# Designing a minibinder for a Thermodesulfatator phosphatase domain protein

The target is a tyrosine specific protein phosphatases domain-containing protein from Thermodesulfatator.

Target sequence: MIKIFVHPHRIAIGELGHFRTKEELICWLAAYKDKLPSASEIIKPKFYLFLNFDDVRSEQEAINFGLTPFDELMAELAAETLLEALRAGCQKFIFSCDAGVSRSAGMAEGFGLFLQKLGKPFQMVSSRQTSPNLLVKEKLFESLKKLYFGVAT

Starting binder: MLEAILKEAAQSFISYLRKRGIVSGLSDEQLAAFIERLAERQGVELRPNPGFNRDPENREGFRKIYRFVRNNLDLARRMAAEIKAA

A model of the two together, with the target as the first chain:
């Protein structure tokens, strides 16, 4: 059974250290508000991606406040990584962001909707009460569908 | 263009390129040149303006560049190696 974890970064990093990446296939997507961490500072699983985007609810909000939204490019990068992990037989998917509440939960729910569409059972475990970012959720779900079913745009 | 590419537009894409091992050993200047060469090859014009990532033409341009790299990893590696050697 696929397990989806939603955490702030520190808890996600602790879980990765516990599981050792060589012997267990884990996929980790992390949303950072500002600069991305140095690649040499963090032990990474075989499937990972770091993304920098802000917790905005719409394209217009991003424009109004000069912030970086989760856009189609970021959704495609994330979807490619998730689908590679799925094809490899990965059973653990970790989503993190700074607070572990909105951006990571949005990505996790977008992936969960996609698994439901494929008829794949999964369990979602969050370390905190979540309030998923719906812009992130919808864009990731749409990109996963497009990449998996081969719908080009 | 260099500062706009590195600062605003490309951090997530650069993270992807680094994950793939495509741009190992490139300086920031060489990395920007690599992205500019990808844009040139794809016929993409990247415009340095405020909110670079929010410009629809720049976002679509980066999607084309990403799709080229995704579908042509060996060529992308060779292009990066040529820039590193120069």
């Amino acid at each position: 059974m696929i397990k989806i974890f939603v955490h702030p970064h520190r808890i996600a990093i602790g879980e990765l250290g516990h599981f050792r990446t060589k012997e267990e296939l884990i996929c980790w997507l992390a949303a950072y508000k500002d600069k991305l961490p140095s690649a040499s500072e963090i032990i990474k699983p075989k499937f990972y991606l770091f993304l920098n985007f802000d917790d905005v609810r719409s394209e217009q909000e991003a424009i109004n406040f000069g912030l970086t939204p989760f856009d189609e490019l970021m959704a495609e990068l994330a979807a490619e990584t998730l689908l590679e992990a799925l094809r490899a037989g990965c059973q653990k998917f970790i989503f993190s962001c700074d607070a572990g509440v909105s951006r990571s939960a949005g990505m996790a729910e977008g992936f969960g909707l996609f698994l439901q569409k494929l008829g794949k059972p999964f369990q979602m475990v969050s370390s905190r009460q979540t309030s998923p970012n719906l812009l992130v959720k919808e864009k990731l779900f749409e990109s996963l569908k497009k990449l998996y079913f081969g719908v080009a745009t | 263009m260099l500062e706009a590419i590195l600062k605003e537009a490309a951090q997530s894409f650069i993270s992807y390129l680094r994950k793939r091992g495509i741009v190992s050993g490139l300086s920031d200047e060489q990395l920007a040149a690599f992205i500019e060469r990808l844009a040139e090859r794809q016929g993409v014009e990247l415009r340095p303006n405020p909110g670079f990532n929010r410009d629809p033409e720049n976002r679509e341009g980066f999607r084309k560049i990403y799709r080229f790299v995704r579908n042509n990893l060996d060529l992308a590696r060779r292009m990066a190696a040529e820039i590193k050697a120069a």

All structures and effects described here come from computation, not experiment.

## The binder's second helix

Problem: A variant replaces E with G at binder position 8 and R with K at 20. True or false: its predicted binding about equals that of the template, the best design so far?

Solution: False; it is predicted to bind better and becomes the template. On the second helix, K20 keeps arginine's salt bridges to target E80 and E84. In the preceding loop, G8 only grazes target N52. These contacts do not explain the gain.

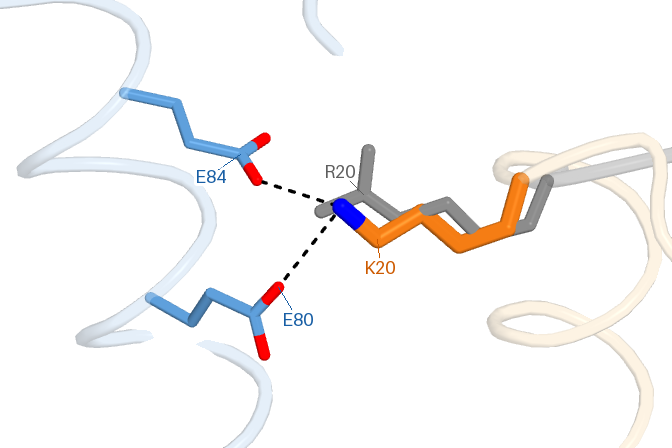
R to K at position 20 beside target E80 and E84, with the old side chain gray, the new one orange and target residues blue. Throughout, dashed lines are the polar contacts of just the one model drawn; the discussion ignores those that don't recur across predictions.

Problem: Do K to S at position 19 and R to H at 67 make a better predicted binder?

Solution: Yes, and both are carried forward. S19 gives up lysine's bonds to target T81 and E84 but hydrogen bonds to the backbone of target Y48, suggesting that a short polar group suits this strand. On the fourth helix, H67 trades a salt bridge with target E76 for a hydrogen bond.

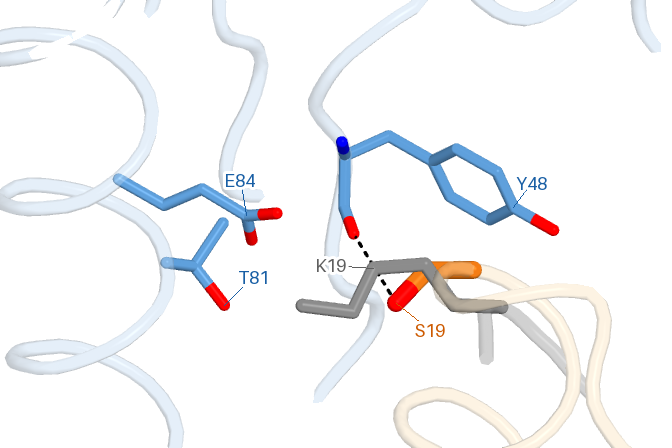
K to S at position 19, with target Y48, T81 and E84.

Problem: Identify the predicted impact of S to L at position 12, S to D at 15 and Y to H at 16.

Solution: Predicted binding falls sharply, so the template stays. The variant finds no reliable binding arrangement. In the template, the serines hydrogen bond to the target backbone at N52 and F50, while Y16 rests on target L77 and E80. Bulk or charge may fit poorly against the strand, though no replacement is isolated.

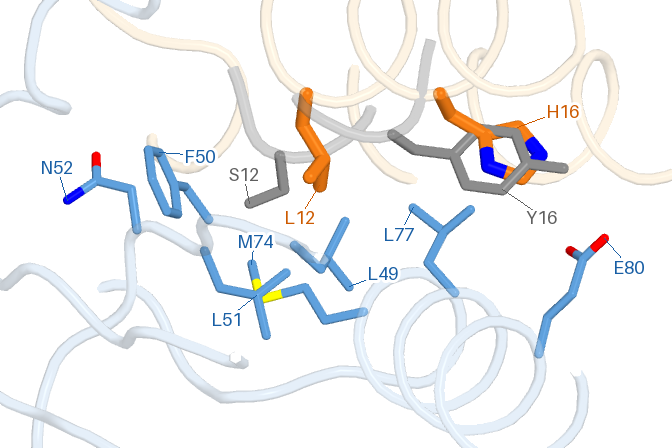
S to L at position 12 and Y to H at 16, with target L49 to N52, M74, L77 and E80.

Problem: State whether Y to H at position 16 with S to N at 19 is predicted to be favourable or unfavourable.

Solution: Strongly unfavourable in the prediction; neither is kept. N19 preserves serine's contacts with target Y48, but H16 touches only target L77 and loses E80. Both variants containing H16 fare badly, suggesting that this position needs a larger ring.

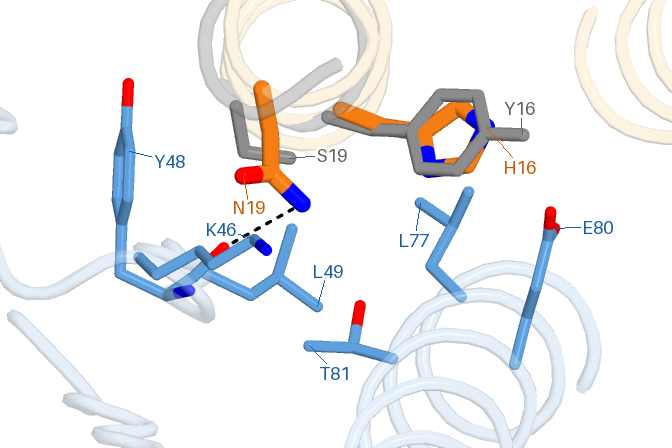
Y to H at position 16 and S to N at 19, with target residues including Y48, L77 and E80.

## Facing the target's acidic helix

Problem: Do Y to W at position 16, R to Q at 54 and Y to F at 66 leave predicted binding intact?

Solution: Yes, and predicted binding improves; all three join the template. W16 still hydrogen bonds to target E80, and its broader ring also reaches target L49. On the fourth helix, F66 lies against target E76, L77 and E80, so tyrosine's hydrogen bond to E80 appears dispensable. Loop residue Q54 loses arginine's contact with target G66.

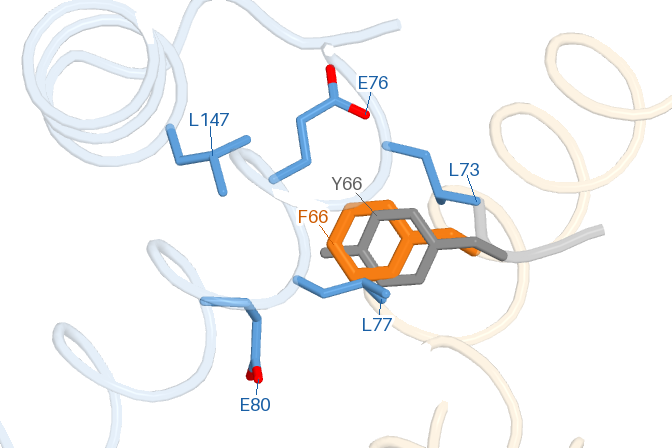
Y to F at position 66, with target L73, E76, L77, E80 and L147.

Problem: True or false: with S to T at position 19, R to S at 59 and F to R at 66, predicted binding roughly matches the template's?

Solution: False; predicted binding is far worse, and the variant is dropped. It cannot be placed confidently on the target. Although arginine might seem suited to the nearby glutamates, it removes a ring covering target L77. That is a plausible cause, but branching at 19 or lost charge at 59 could also matter.

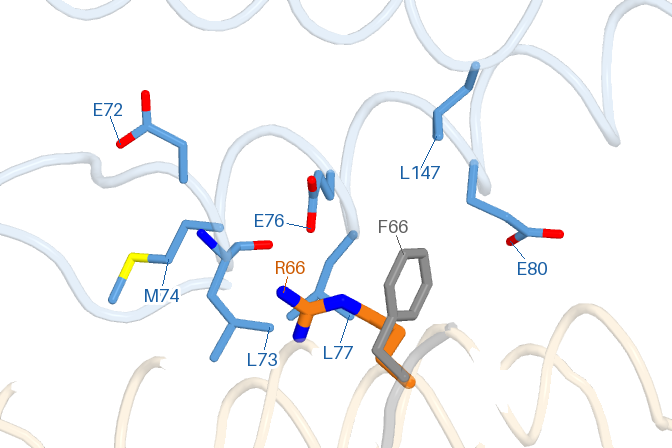
F to R at position 66, laid onto the earlier design's pose, with target residues including E76, L77 and E80.

Problem: Is a variant with A to H at position 9, R to Q at 18, F to L at 62 and R to V at 70 a better predicted binder?

Solution: Yes, and it becomes the template. Where alanine had no stable contact, H9 on the second helix hydrogen bonds to target D71 and the P69 backbone, and packs against target L73 and M74. L62 settles against target L73, Q18 stays peripheral, and V70 largely withdraws from target E80. Histidine's flat, polar ring plausibly suits this mixed patch, though four replacements share the result.

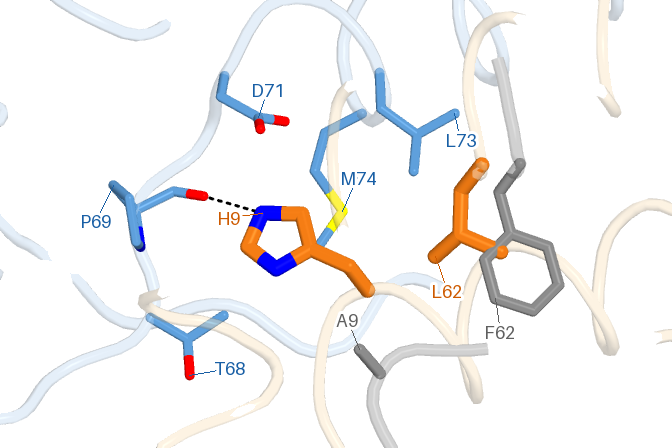
A to H at position 9 and F to L at 62, with target T68, P69, D71, L73 and M74.

Problem: What is the predicted impact of H to F at position 9 and R to A at 63?

Solution: Predicted binding decreases, and the template stands. F9, a ring without hydrogen bonding groups, loses all of histidine's steady contacts. On the fourth helix, A63 gives up arginine's salt bridge to target E76 and most of its packing against target E72 and L73. Either loss could matter.

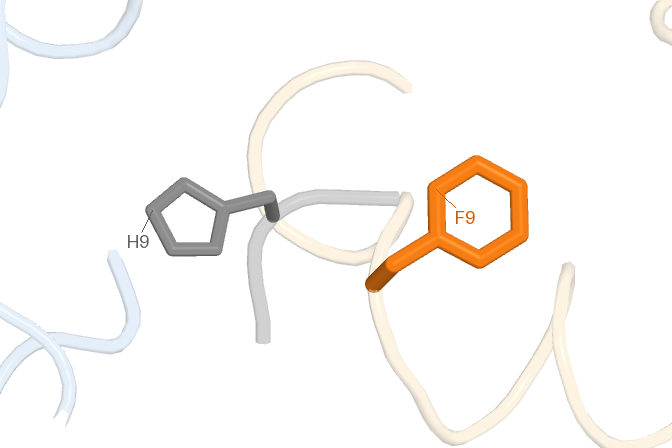
H to F at position 9, with the old binder laid onto the new pose.

Problem: Is G to A at position 8 with F to W at 66 predicted to help or hinder?

Solution: It is predicted to hinder binding and is set aside. A8 loses glycine's backbone hydrogen bond to target N52. W66 adds a contact with target L147, but binder H9 loses its hydrogen bonds to target P69 and D71. The larger ring may shift how the binder sits.

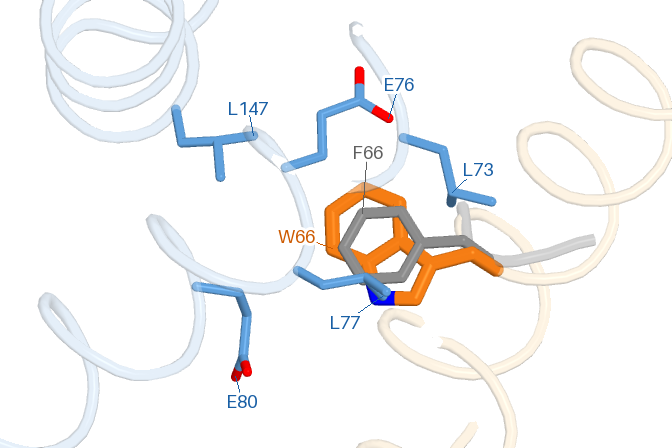
F to W at position 66, with target L73, E76, L77, E80 and L147.

## Around the target's loop

Problem: Does predicted binding survive H to R at position 9, S to A at 15, Q to E at 54 and V to I at 70?

Solution: Predicted binding is impaired, so none is kept. R9 forms a salt bridge with target D71 but loses the P69 backbone bond. A15 loses serine's bond to the target backbone at F50, and E54 loses one that Q54 makes in this template at L67. I70 gains packing on target E80, but the lost backbone bonds may outweigh the additions.

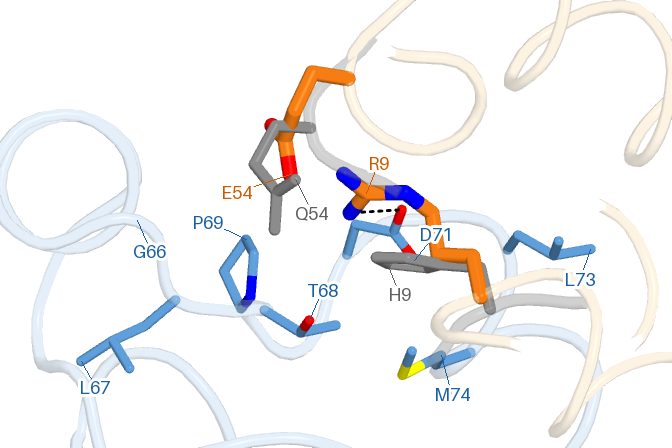
H to R at position 9 and Q to E at 54, with target residues including G66, L67, P69 and D71.

Problem: True or false: N to E at position 49 and N to D at 53 leave predicted binding about the same?

Solution: False; the variant is predicted to bind better and becomes the template. Both positions lie in a binder loop. E49 makes no steady target contact, while D53 sits more closely against target T68 and its neighbour Q54 now meets target G66. A better seated loop is a possible explanation.

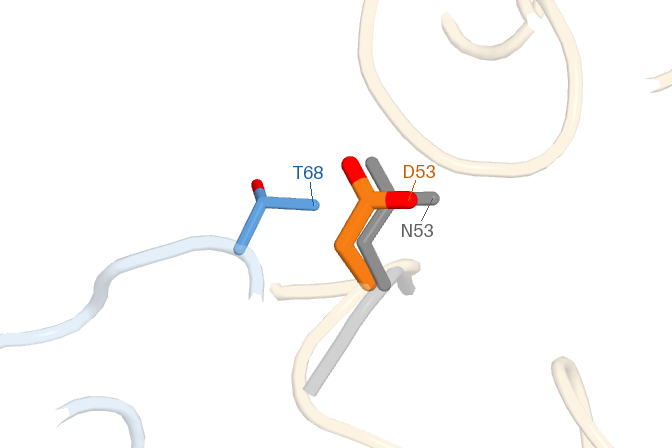
N to D at position 53, with target T68.

Problem: Do Q to R at position 18 and K to R at 20 give a better predicted binder?

Solution: No, they are predicted to be on par, and the template stays. Either residue at 18 only brushes target Y48. R20 keeps the salt bridge to target E80 but merely packs against E84, so either positive side chain seems to serve.

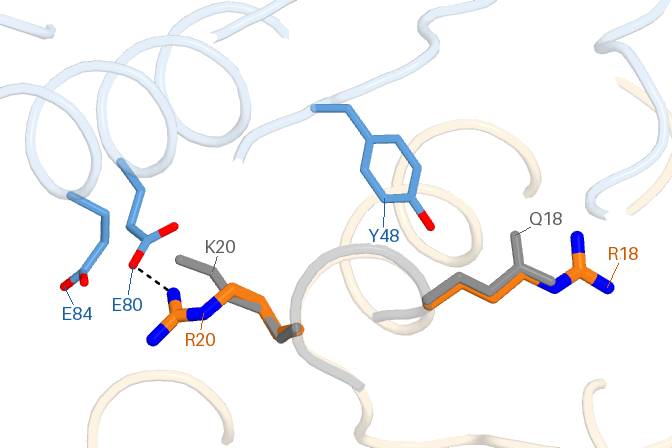
K to R at position 20 and Q to R at 18, with target Y48, E80 and E84.

Problem: Identify the predicted effect of K to L at position 7, D to E at 53 and Q to W at 54.

Solution: Predicted binding drops steeply, and the variant is discarded. None of these loop residues holds a steady contact, so their grip on target G66, L67 and T68 disappears. Binder G8 and H9 also lose hydrogen bonds to target N52 and P69. Larger side chains at 53 and 54 may unseat this region.

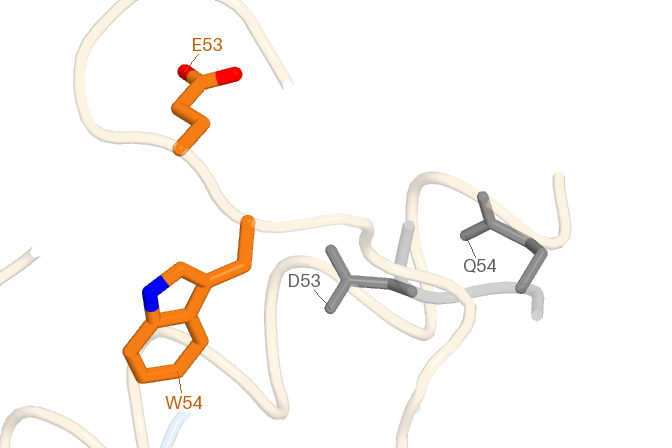
Q to W at position 54 and D to E at 53, with the old binder laid onto the new pose.

## Beside the target's strands

Problem: Is K to Y at position 7 with Q to L at 11 predicted to be favourable or unfavourable?

Solution: Neither; the prediction looks neutral, and the template remains. Y7, like lysine, only skims target N52. On the second helix, L11 exchanges glutamine's hydrogen bond to target Y32 for packing on N52, suggesting that this edge accepts polar or nonpolar residues.

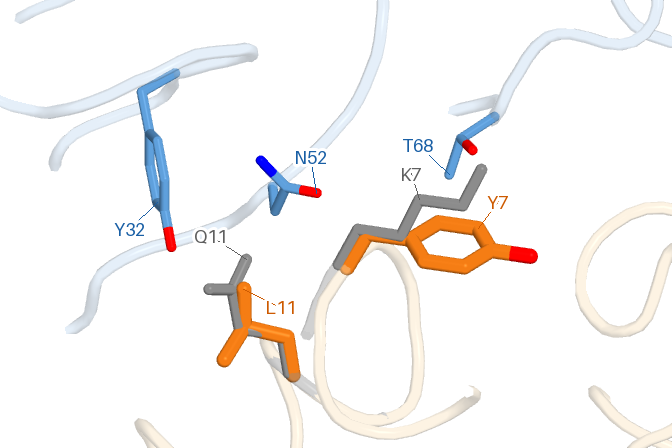
Q to L at position 11 and K to Y at 7, with target Y32, N52 and T68.

Problem: Do G to A at position 8 and F to L at 13 leave predicted binding intact?

Solution: Yes, predicted binding is essentially untouched, and the template is retained. A8 swaps a backbone hydrogen bond for packing against target N52 and T68. Either residue at 13 scarcely reaches target L77. Alanine's tolerance here hints that W66 caused the earlier loss when paired with A8.

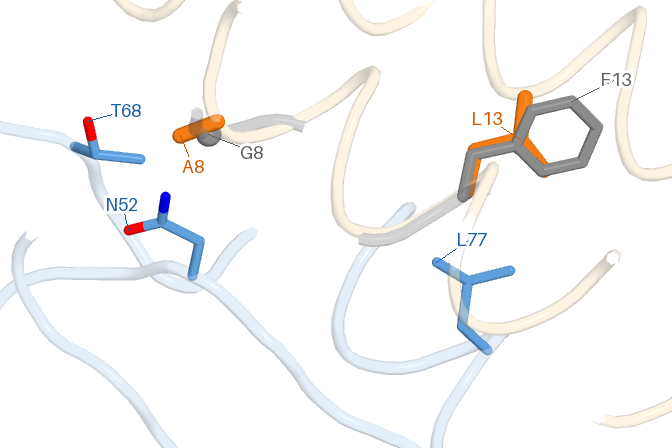
G to A at position 8 and F to L at 13, with target N52, T68 and L77.

Problem: True or false: with S to A at position 12 and F to Y at 13, predicted binding about equals the template's?

Solution: False; it is predicted to bind worse and is not kept. A12 still touches target M74 but loses L51 and the hydrogen bond to the N52 backbone, while binder H9 lets go of target P69. Y13 remains marginal, making the missing serine hydroxyl the likelier cause.

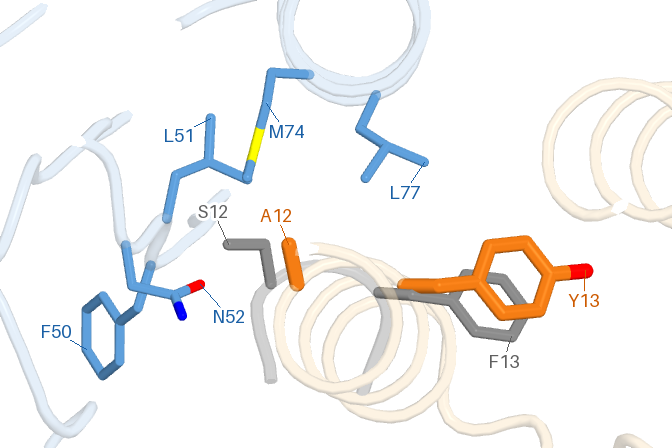
S to A at position 12 and F to Y at 13, with target F50, L51, N52, M74 and L77.

## What this target wants

The best design is the template that gained E49 and D53, and it is predicted to bind far better than the starting binder.

Final binder: MLEAILKGHAQSFISWLQSKGIVSGLSDEQLAAFIERLAERQGVELRPEPGFDQDPENREGLRKIFHFVVNNLDLARRMAAEIKAA

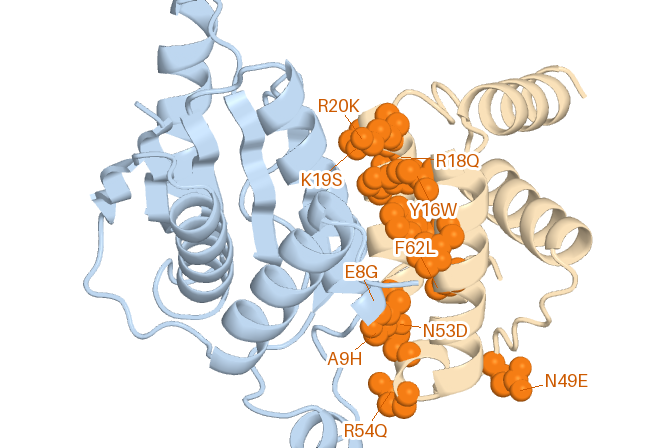
The final complex, with the target pale blue, the binder pale orange and side chains that differ from the start as orange spheres.

Because replacements come in groups, individual preferences are inferences. Along the target's strand, the predictions favor small hydrogen bonding side chains: serines at binder positions 12, 15 and 19. Over target L77 and E80, they favor tryptophan at 16 and phenylalanine at 66, with a positive residue at 20 and arginine at 63 pairing with nearby glutamates. At the target's loop, they favor histidine at 9, aspartate at 53 and glutamine at 54. Positions 7, 11 and 18 appear more forgiving.

The predictions argue against histidine at 16, arginine or tryptophan at 66, larger residues at 53 and 54, and changes that cost H9 or the serines their hydrogen bonds to the target's backbone.